# Nanobody substitutions against a cystatin-A1-like protein

The target is the cystatin-A1-like protein of *Boleophthalmus pectinirostris*.

Target sequence: MESDKKCGGIEDPQPADAKVQTICDSVKSEVEKLTGENYKIFRALSYKKQLVAGMNYFIEVFIGGDKYLEVDVFWGLIDTNREPVVLRVLEISKTIVPLNPK

Starting nanobody, numbered sequentially: QVQLVESGGGLVQAGGSLRLSCAASGFTFGIEEVNWFRRAPGKEREFVAAIDWDSGSTFYTDSVQGRFTISRDHAKNTVSLQMNSLRPEDTAVYYCAALGFGDGKLRGYWGQGTRVTVSA

All structures here are computed, and every binding verdict comes from those models rather than from measurement.

## 1. L99V

Would the L99V mutant be expected to lose grip on the target?

Yes, its predicted grip loosens. Leu99 in the binder's CDR3 rests against target Trp75 and Leu77, whereas with valine the complex cannot be placed reliably. The shorter, beta-branched side chain may fit this hydrophobic patch poorly. The starting design remains the running best.

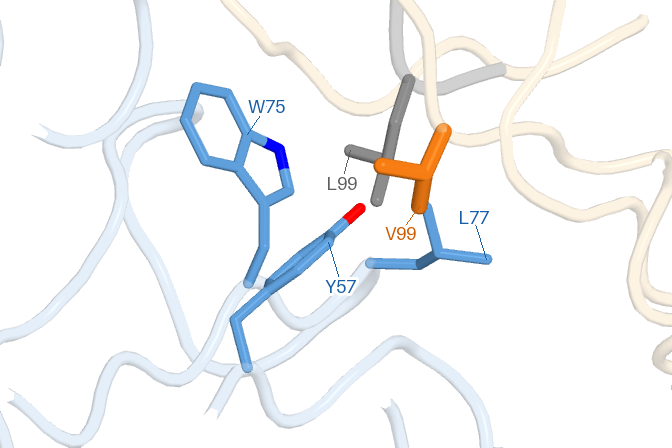
L99V near target Tyr57, Trp75 and Leu77, with the old side chain gray, the new one orange and target residues blue. The close-ups each come from a single predicted structure, whose polar contacts are dashed; the text follows the consensus of the predictions, so the two can differ.

## 2. E33T

Is E33T a predicted upgrade over the running best for binding?

Yes, it is an upgrade. In CDR1, Glu33 lies against target Leu51, Gly54 and Met55 with no salt bridge, while Thr33 touches only Gly54. Removing an unpaired charge from a largely nonpolar surface probably outweighs the lost contacts. E33T is carried forward.

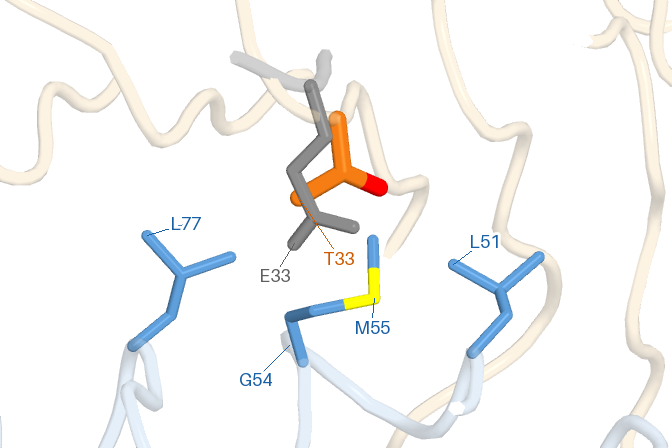
E33T beside target Leu51, Gly54, Met55 and Leu77.

## 3. F29S

Does F29S make the nanobody a weaker binder in the model?

No, predicted binding is essentially unchanged. Phe29 in CDR1 only grazes target Lys19, and serine has no consistent partner. Some contacts rearrange elsewhere, but the aromatic ring appears to contribute little. The substitution is not kept.

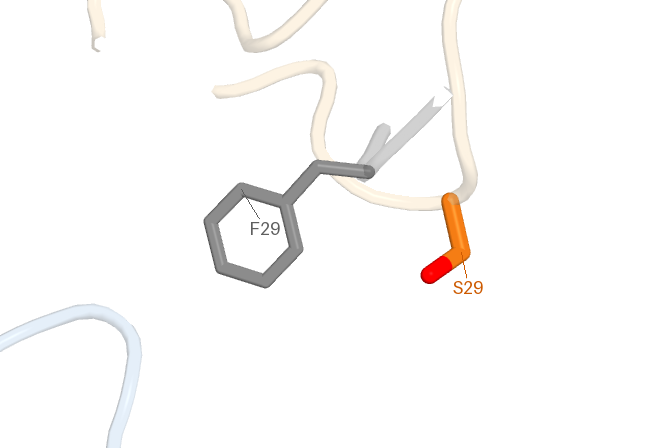
F29S, with the old binder overlaid on the new pose and no target residue near enough to draw.

## 4. A50L

Which tag fits the predicted binding of A50L: better, worse or tie?

Worse, by a wide margin. Alanine and leucine at this CDR2 position both meet target Leu51. With leucine, however, binder Glu32 loses its packing against target Tyr57 and Trp75, and binder Thr33 leaves target Gly54. The added bulk probably crowds a snug site, so Ala50 stays.

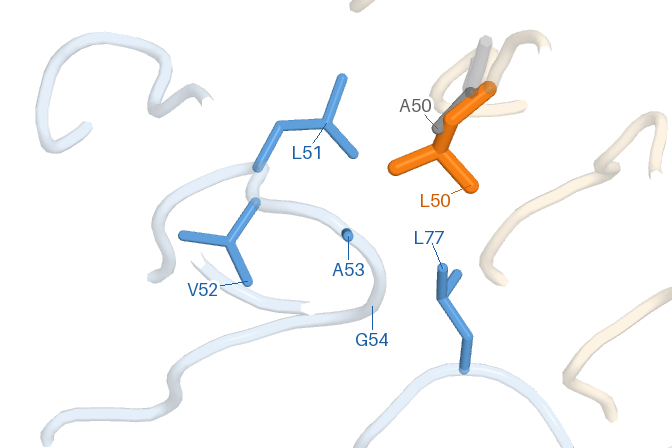
A50L among target Leu51, Val52, Ala53, Gly54 and Leu77.

## 5. L106W

Is the nanobody predicted to bind better with L106W?

No, worse. Leu106 in CDR3 spans the target's helical Thr22 and Ile23, strand residue Trp75 and loop residue Pro84. Tryptophan keeps Ile23 and Trp75 and reaches target Lys19, but gives up Thr22 and Pro84. Its broad ring seems too large to settle into the same space. Leucine is retained.

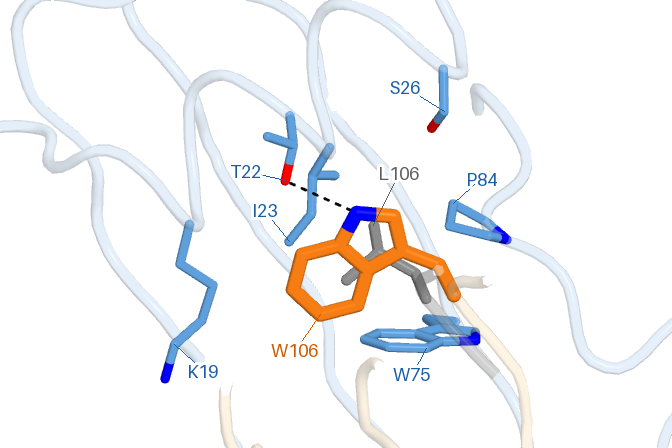
L106W with target Lys19, Thr22, Ile23, Ser26, Trp75 and Pro84.

## 6. L99I

What is the computed verdict on L99I: tighter, looser or the same binding?

Looser. Both isomers contact target Gly54, Trp75 and Leu77, but with isoleucine, binder Glu32, Thr33 and Leu106 lose touch with target Trp75, Gly54 and Thr22, respectively. Branching nearer the backbone may disturb how CDR3 sits, which would also fit the valine result. The running best stands.

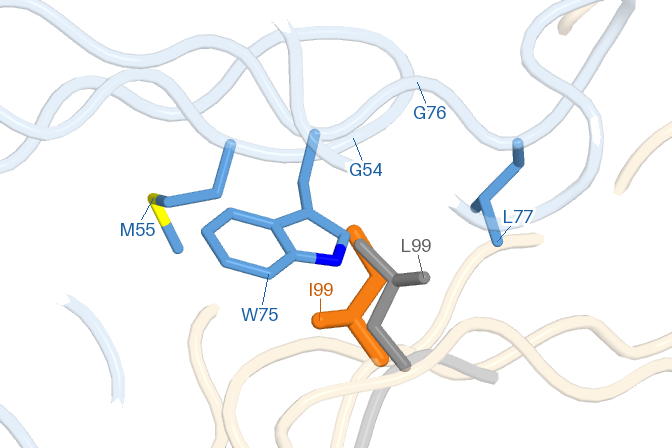
L99I against target Gly54, Met55, Trp75, Gly76 and Leu77.

## 7. E32D

If the E32D mutant were made, would it be expected to lose grip?

No, its predicted grip stays about the same. Glu32 in CDR1 forms salt bridges with target Lys19 and Lys49, hydrogen-bonds to Tyr57 and leans on Tyr57 and Trp75. The shorter aspartate keeps everything except the Lys49 bridge, suggesting that either acid can serve here. Glu32 remains.

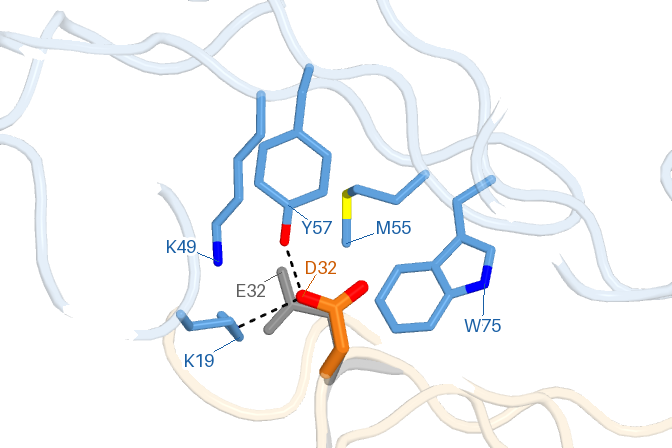
E32D amid target Lys19, Lys49, Met55, Tyr57 and Trp75.

## 8. A97W

Does A97W upgrade the modelled binding of the running best?

No, it is a downgrade. Ala97, at the base of CDR3, touches target Leu77; tryptophan meets target Gly54 and Gly76 instead. Despite some new contacts elsewhere, binder Asn35 loses Leu77, and binder Glu32 loses packing against target Tyr57 and Trp75. The ring probably displaces its neighbours, and it is not adopted.

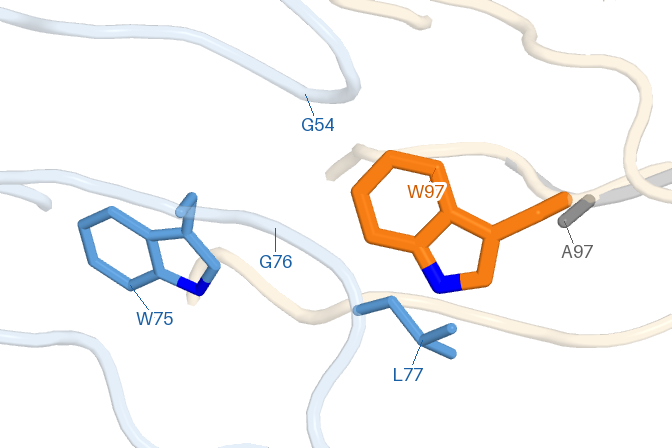
A97W near target Gly54, Trp75, Gly76 and Leu77.

## 9. G108D

Is G108D predicted to make this a weaker binder?

No, a stronger one. Gly108 in CDR3 only brushes target Leu77 and Arg82, while aspartate forms a salt bridge with that loop arginine. The gain comes even though binder Arg45 now also lies near Arg82. Charge pairing may help, but so may simply replacing a flexible glycine. G108D joins E33T in the running best.

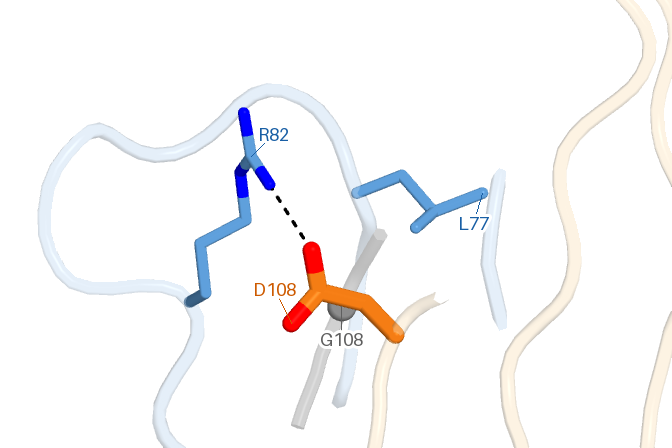
G108D beside target Leu77 and Arg82.

## 10. E32I

Should the predicted binding of E32I be tagged better, worse or tie?

Worse. Isoleucine touches target Trp75 but cannot reproduce glutamate's salt bridges to target Lys19 and Lys49 or its hydrogen bond to Tyr57. New contacts from binder Phe29 to target Ala18 and Lys19 do not compensate. Since aspartate is tolerated, the carboxylate is probably what matters. Glu32 is kept.

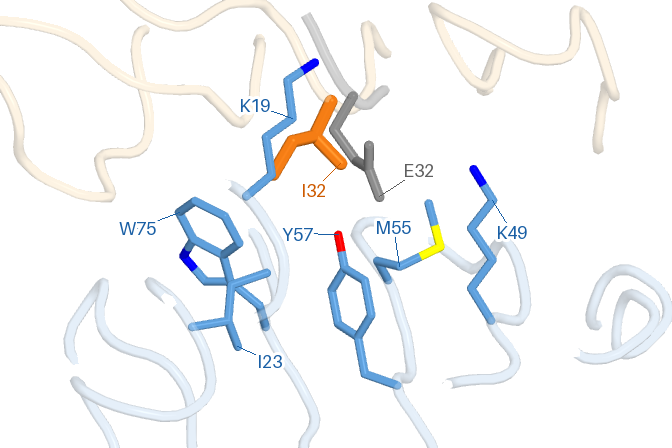
E32I with target Lys19, Ile23, Lys49, Met55, Tyr57 and Trp75.

## 11. F101V

Does the modelled nanobody bind better with F101V?

No, about the same. Phe101 in CDR3 lies along target Ala18, Lys19 and Thr22. Valine keeps the latter two and trades Ala18 for target Trp75, so a smaller hydrophobic group appears sufficient beside this helix. The running best keeps phenylalanine.

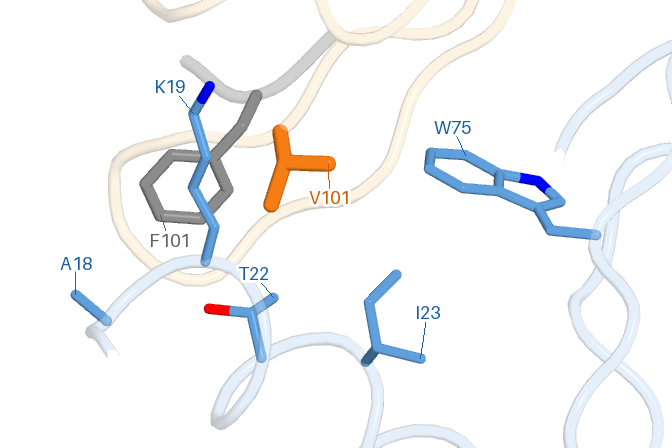
F101V alongside target Ala18, Lys19, Thr22, Ile23 and Trp75.

## 12. I51L

Is predicted binding tighter, looser or the same with I51L?

Much looser. Either side chain at this CDR2 position makes only glancing contact with the target's own Leu51. Farther away, binder Leu106 loses target Thr22 and Pro84. The local contacts do not explain so large a drop, though isoleucine might support the shape of CDR2. Binder Ile51 stays.

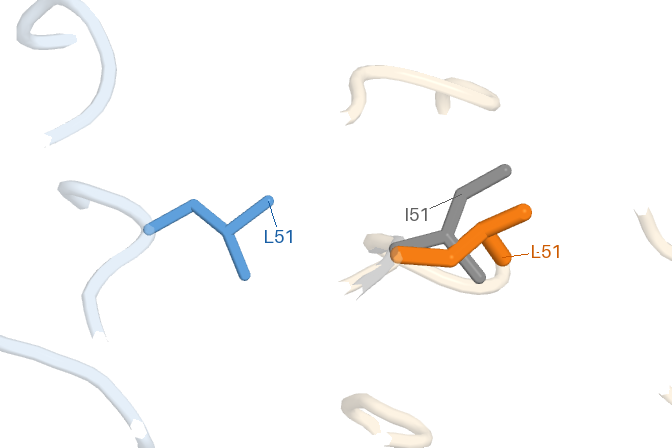
The binder's I51L substitution near the target's Leu51.

## 13. L99S

Would L99S loosen the binder's predicted grip?

Yes, it would. Leu99 contacts target Trp75, Gly76 and Leu77. With serine the binder shifts position: Ser99 meets target Ile78 and hydrogen-bonds to Arg82, while binder Phe47 moves from target Ala53 to Leu77. A small polar group apparently cannot replace leucine as a hydrophobic anchor. The mutant is set aside.

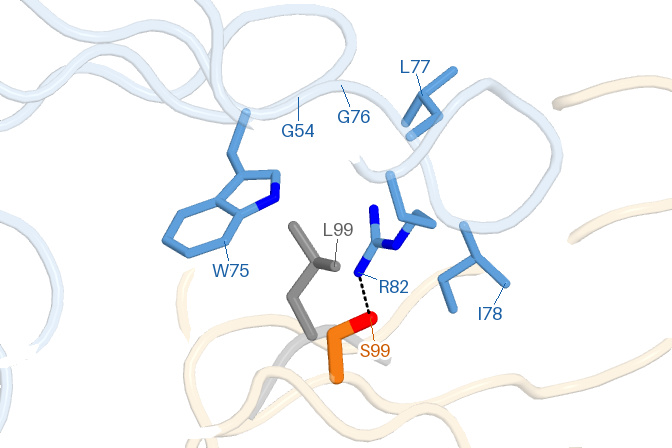
L99S with target Gly54, Trp75, Gly76, Leu77, Ile78 and Arg82.

## 14. D108S

Is D108S an upgrade in computed binding?

No, it is a sideways move. Serine gives up the salt bridge to target Arg82 and only skims that residue and Leu77. Binder Arg45 also ceases to sit near Arg82, which may offset the loss. The bridge therefore looks dispensable, and it may not explain aspartate's advantage over glycine. Asp108 is retained.

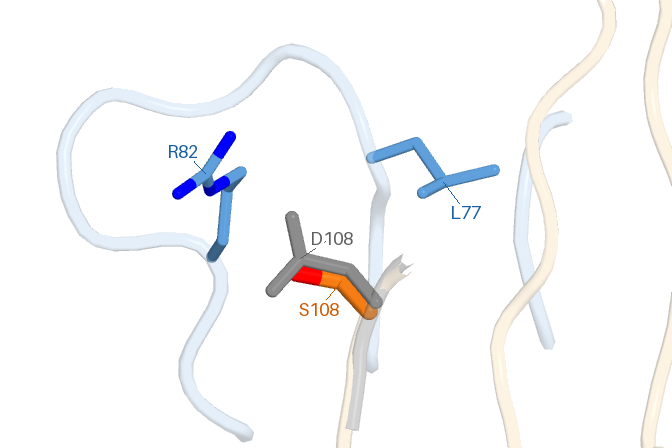
D108S next to target Leu77 and Arg82.

## 15. D52L

Does D52L yield a weaker binder in the predictions?

Yes, far weaker. Asp52 in CDR2 forms a salt bridge with target Lys49, although it lies near the like-charged target Glu11. Leucine touches both, plus target Leu51 and Met55, but offers no charge. It probably covers polar groups without satisfying them, a cost that extra packing cannot repay. The running best is unchanged.

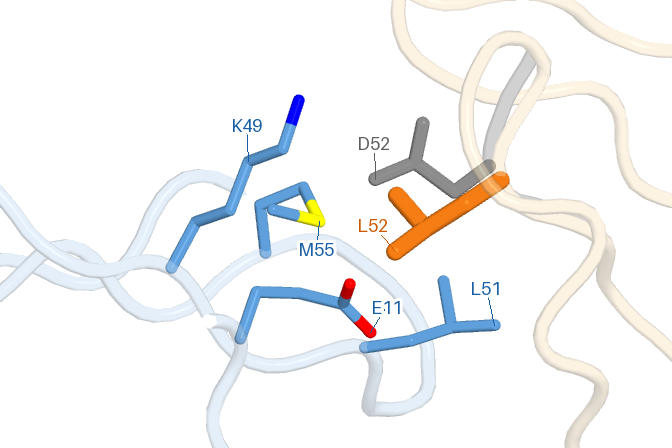
D52L among target Glu11, Lys49, Leu51 and Met55.

## 16. D52G

Does D52G earn a tag of better, worse or tie for modelled binding?

Worse. Glycine removes both the possible repulsion from target Glu11 and the bridge to target Lys49, leaving faint contact with target Leu51. Together with the leucine result, this suggests that the bridge is worth more than the repulsion costs. Asp52 stays.

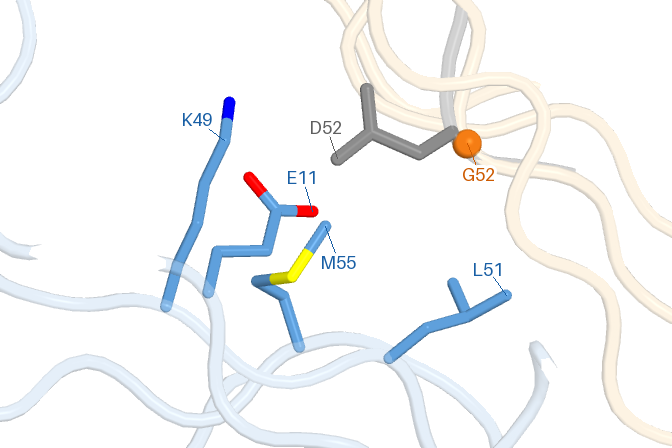
D52G near target Glu11, Lys49, Leu51 and Met55.

## 17. L106P

Is the binder expected to hold the target better with L106P?

Yes, better. Proline preserves leucine's contacts with target Thr22, Ile23, Trp75 and Pro84 and adds Ser26 on the helix. Binder Ile31 gains a backbone hydrogen bond to target Lys19, and binder Glu32 regains Trp75. The compact ring may fit the site while stiffening CDR3 in a suitable shape. L106P is carried forward with E33T and G108D.

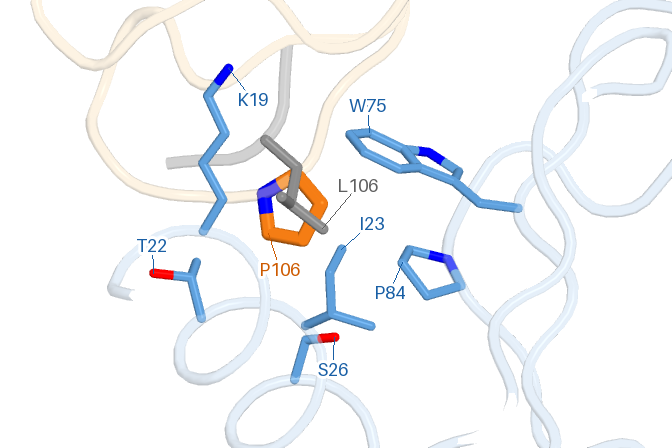
L106P against target Lys19, Thr22, Ile23, Ser26, Trp75 and Pro84.

## 18. G104P

What verdict do the predictions give G104P: tighter, looser or the same?

Looser. Both residues at this CDR3 position scarcely reach target Thr22, and elsewhere binder Ser55 loses a hydrogen bond to target Glu11. These contacts explain little; the loop may need backbone angles that glycine allows and proline forbids. Gly104 remains.

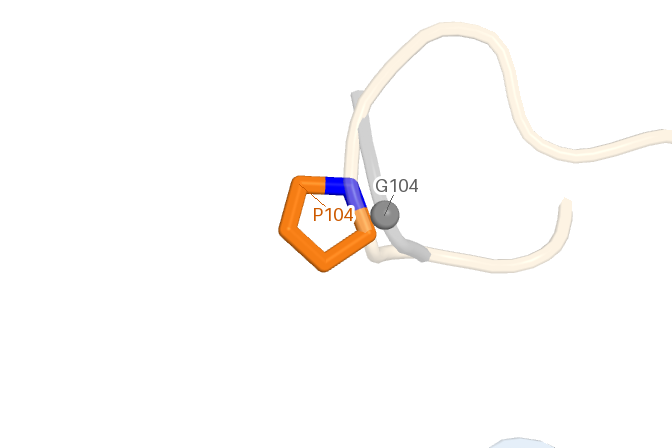
G104P, with no target residue close enough to be shown.

## 19. D108S

With Pro106 now in the binder, would D108S be expected to cost grip?

No, the predicted grip is about the same. Aspartate's packing and salt bridge with target Arg82 give way to marginal contact with target Gly76, Leu77 and Arg82. Binder Trp110 gains a hydrogen bond to the Leu77 backbone, while binder Ser57 loses one to target Glu11. The charge again seems optional, and the running best keeps Asp108.

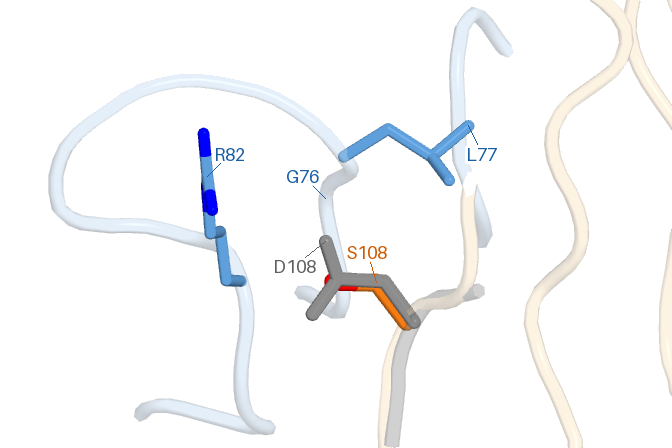
D108S beside target Gly76, Leu77 and Arg82.

## What this target wants from a binder

The best design overall is E33T+L106P+G108D. It has a confidently modelled interface and is predicted to bind far better than the start.

Final sequence: QVQLVESGGGLVQAGGSLRLSCAASGFTFGIETVNWFRRAPGKEREFVAAIDWDSGSTFYTDSVQGRFTISRDHAKNTVSLQMNSLRPEDTAVYYCAALGFGDGKPRDYWGQGTRVTVSA

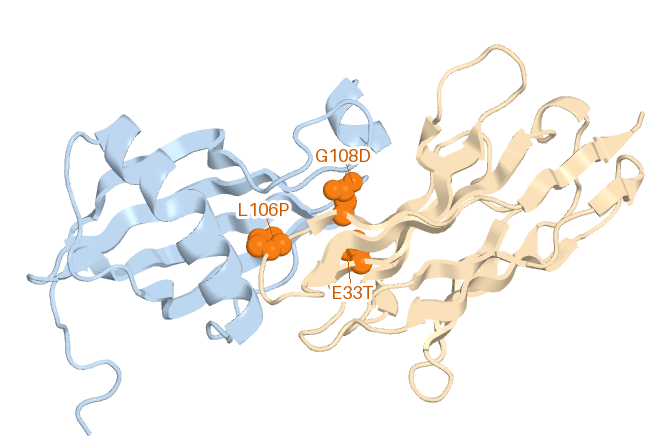
The whole final complex, with the target pale blue, the binder pale orange and side chains that differ from the start as orange spheres.

The predictions favor acidic side chains facing the target's lysines: glutamate or aspartate at binder position 32, within reach of Lys19, and aspartate at 52, paired with Lys49. At binder position 33, beside target Leu51, they prefer small, neutral threonine to glutamate.

On nonpolar surfaces, they favor shape over bulk: leucine at binder position 99 against target Trp75 and Leu77, and proline at 106 between the target's helix, Trp75 and Pro84. Binder position 101 accepts phenylalanine or valine, and 108 accepts aspartate or serine, with glycine less favored. Binder Phe37, Phe47, Phe59 and Trp110 supply further modelled packing, though no mutant tests them.

The predictions argue against bulky replacements for binder Ala50 and Ala97, tryptophan at 106, beta-branched or small polar residues at 99, and removing the charge at 32 or 52. They also favor keeping binder Ile51 and Gly104, which hardly meet the target but may shape the loops that do.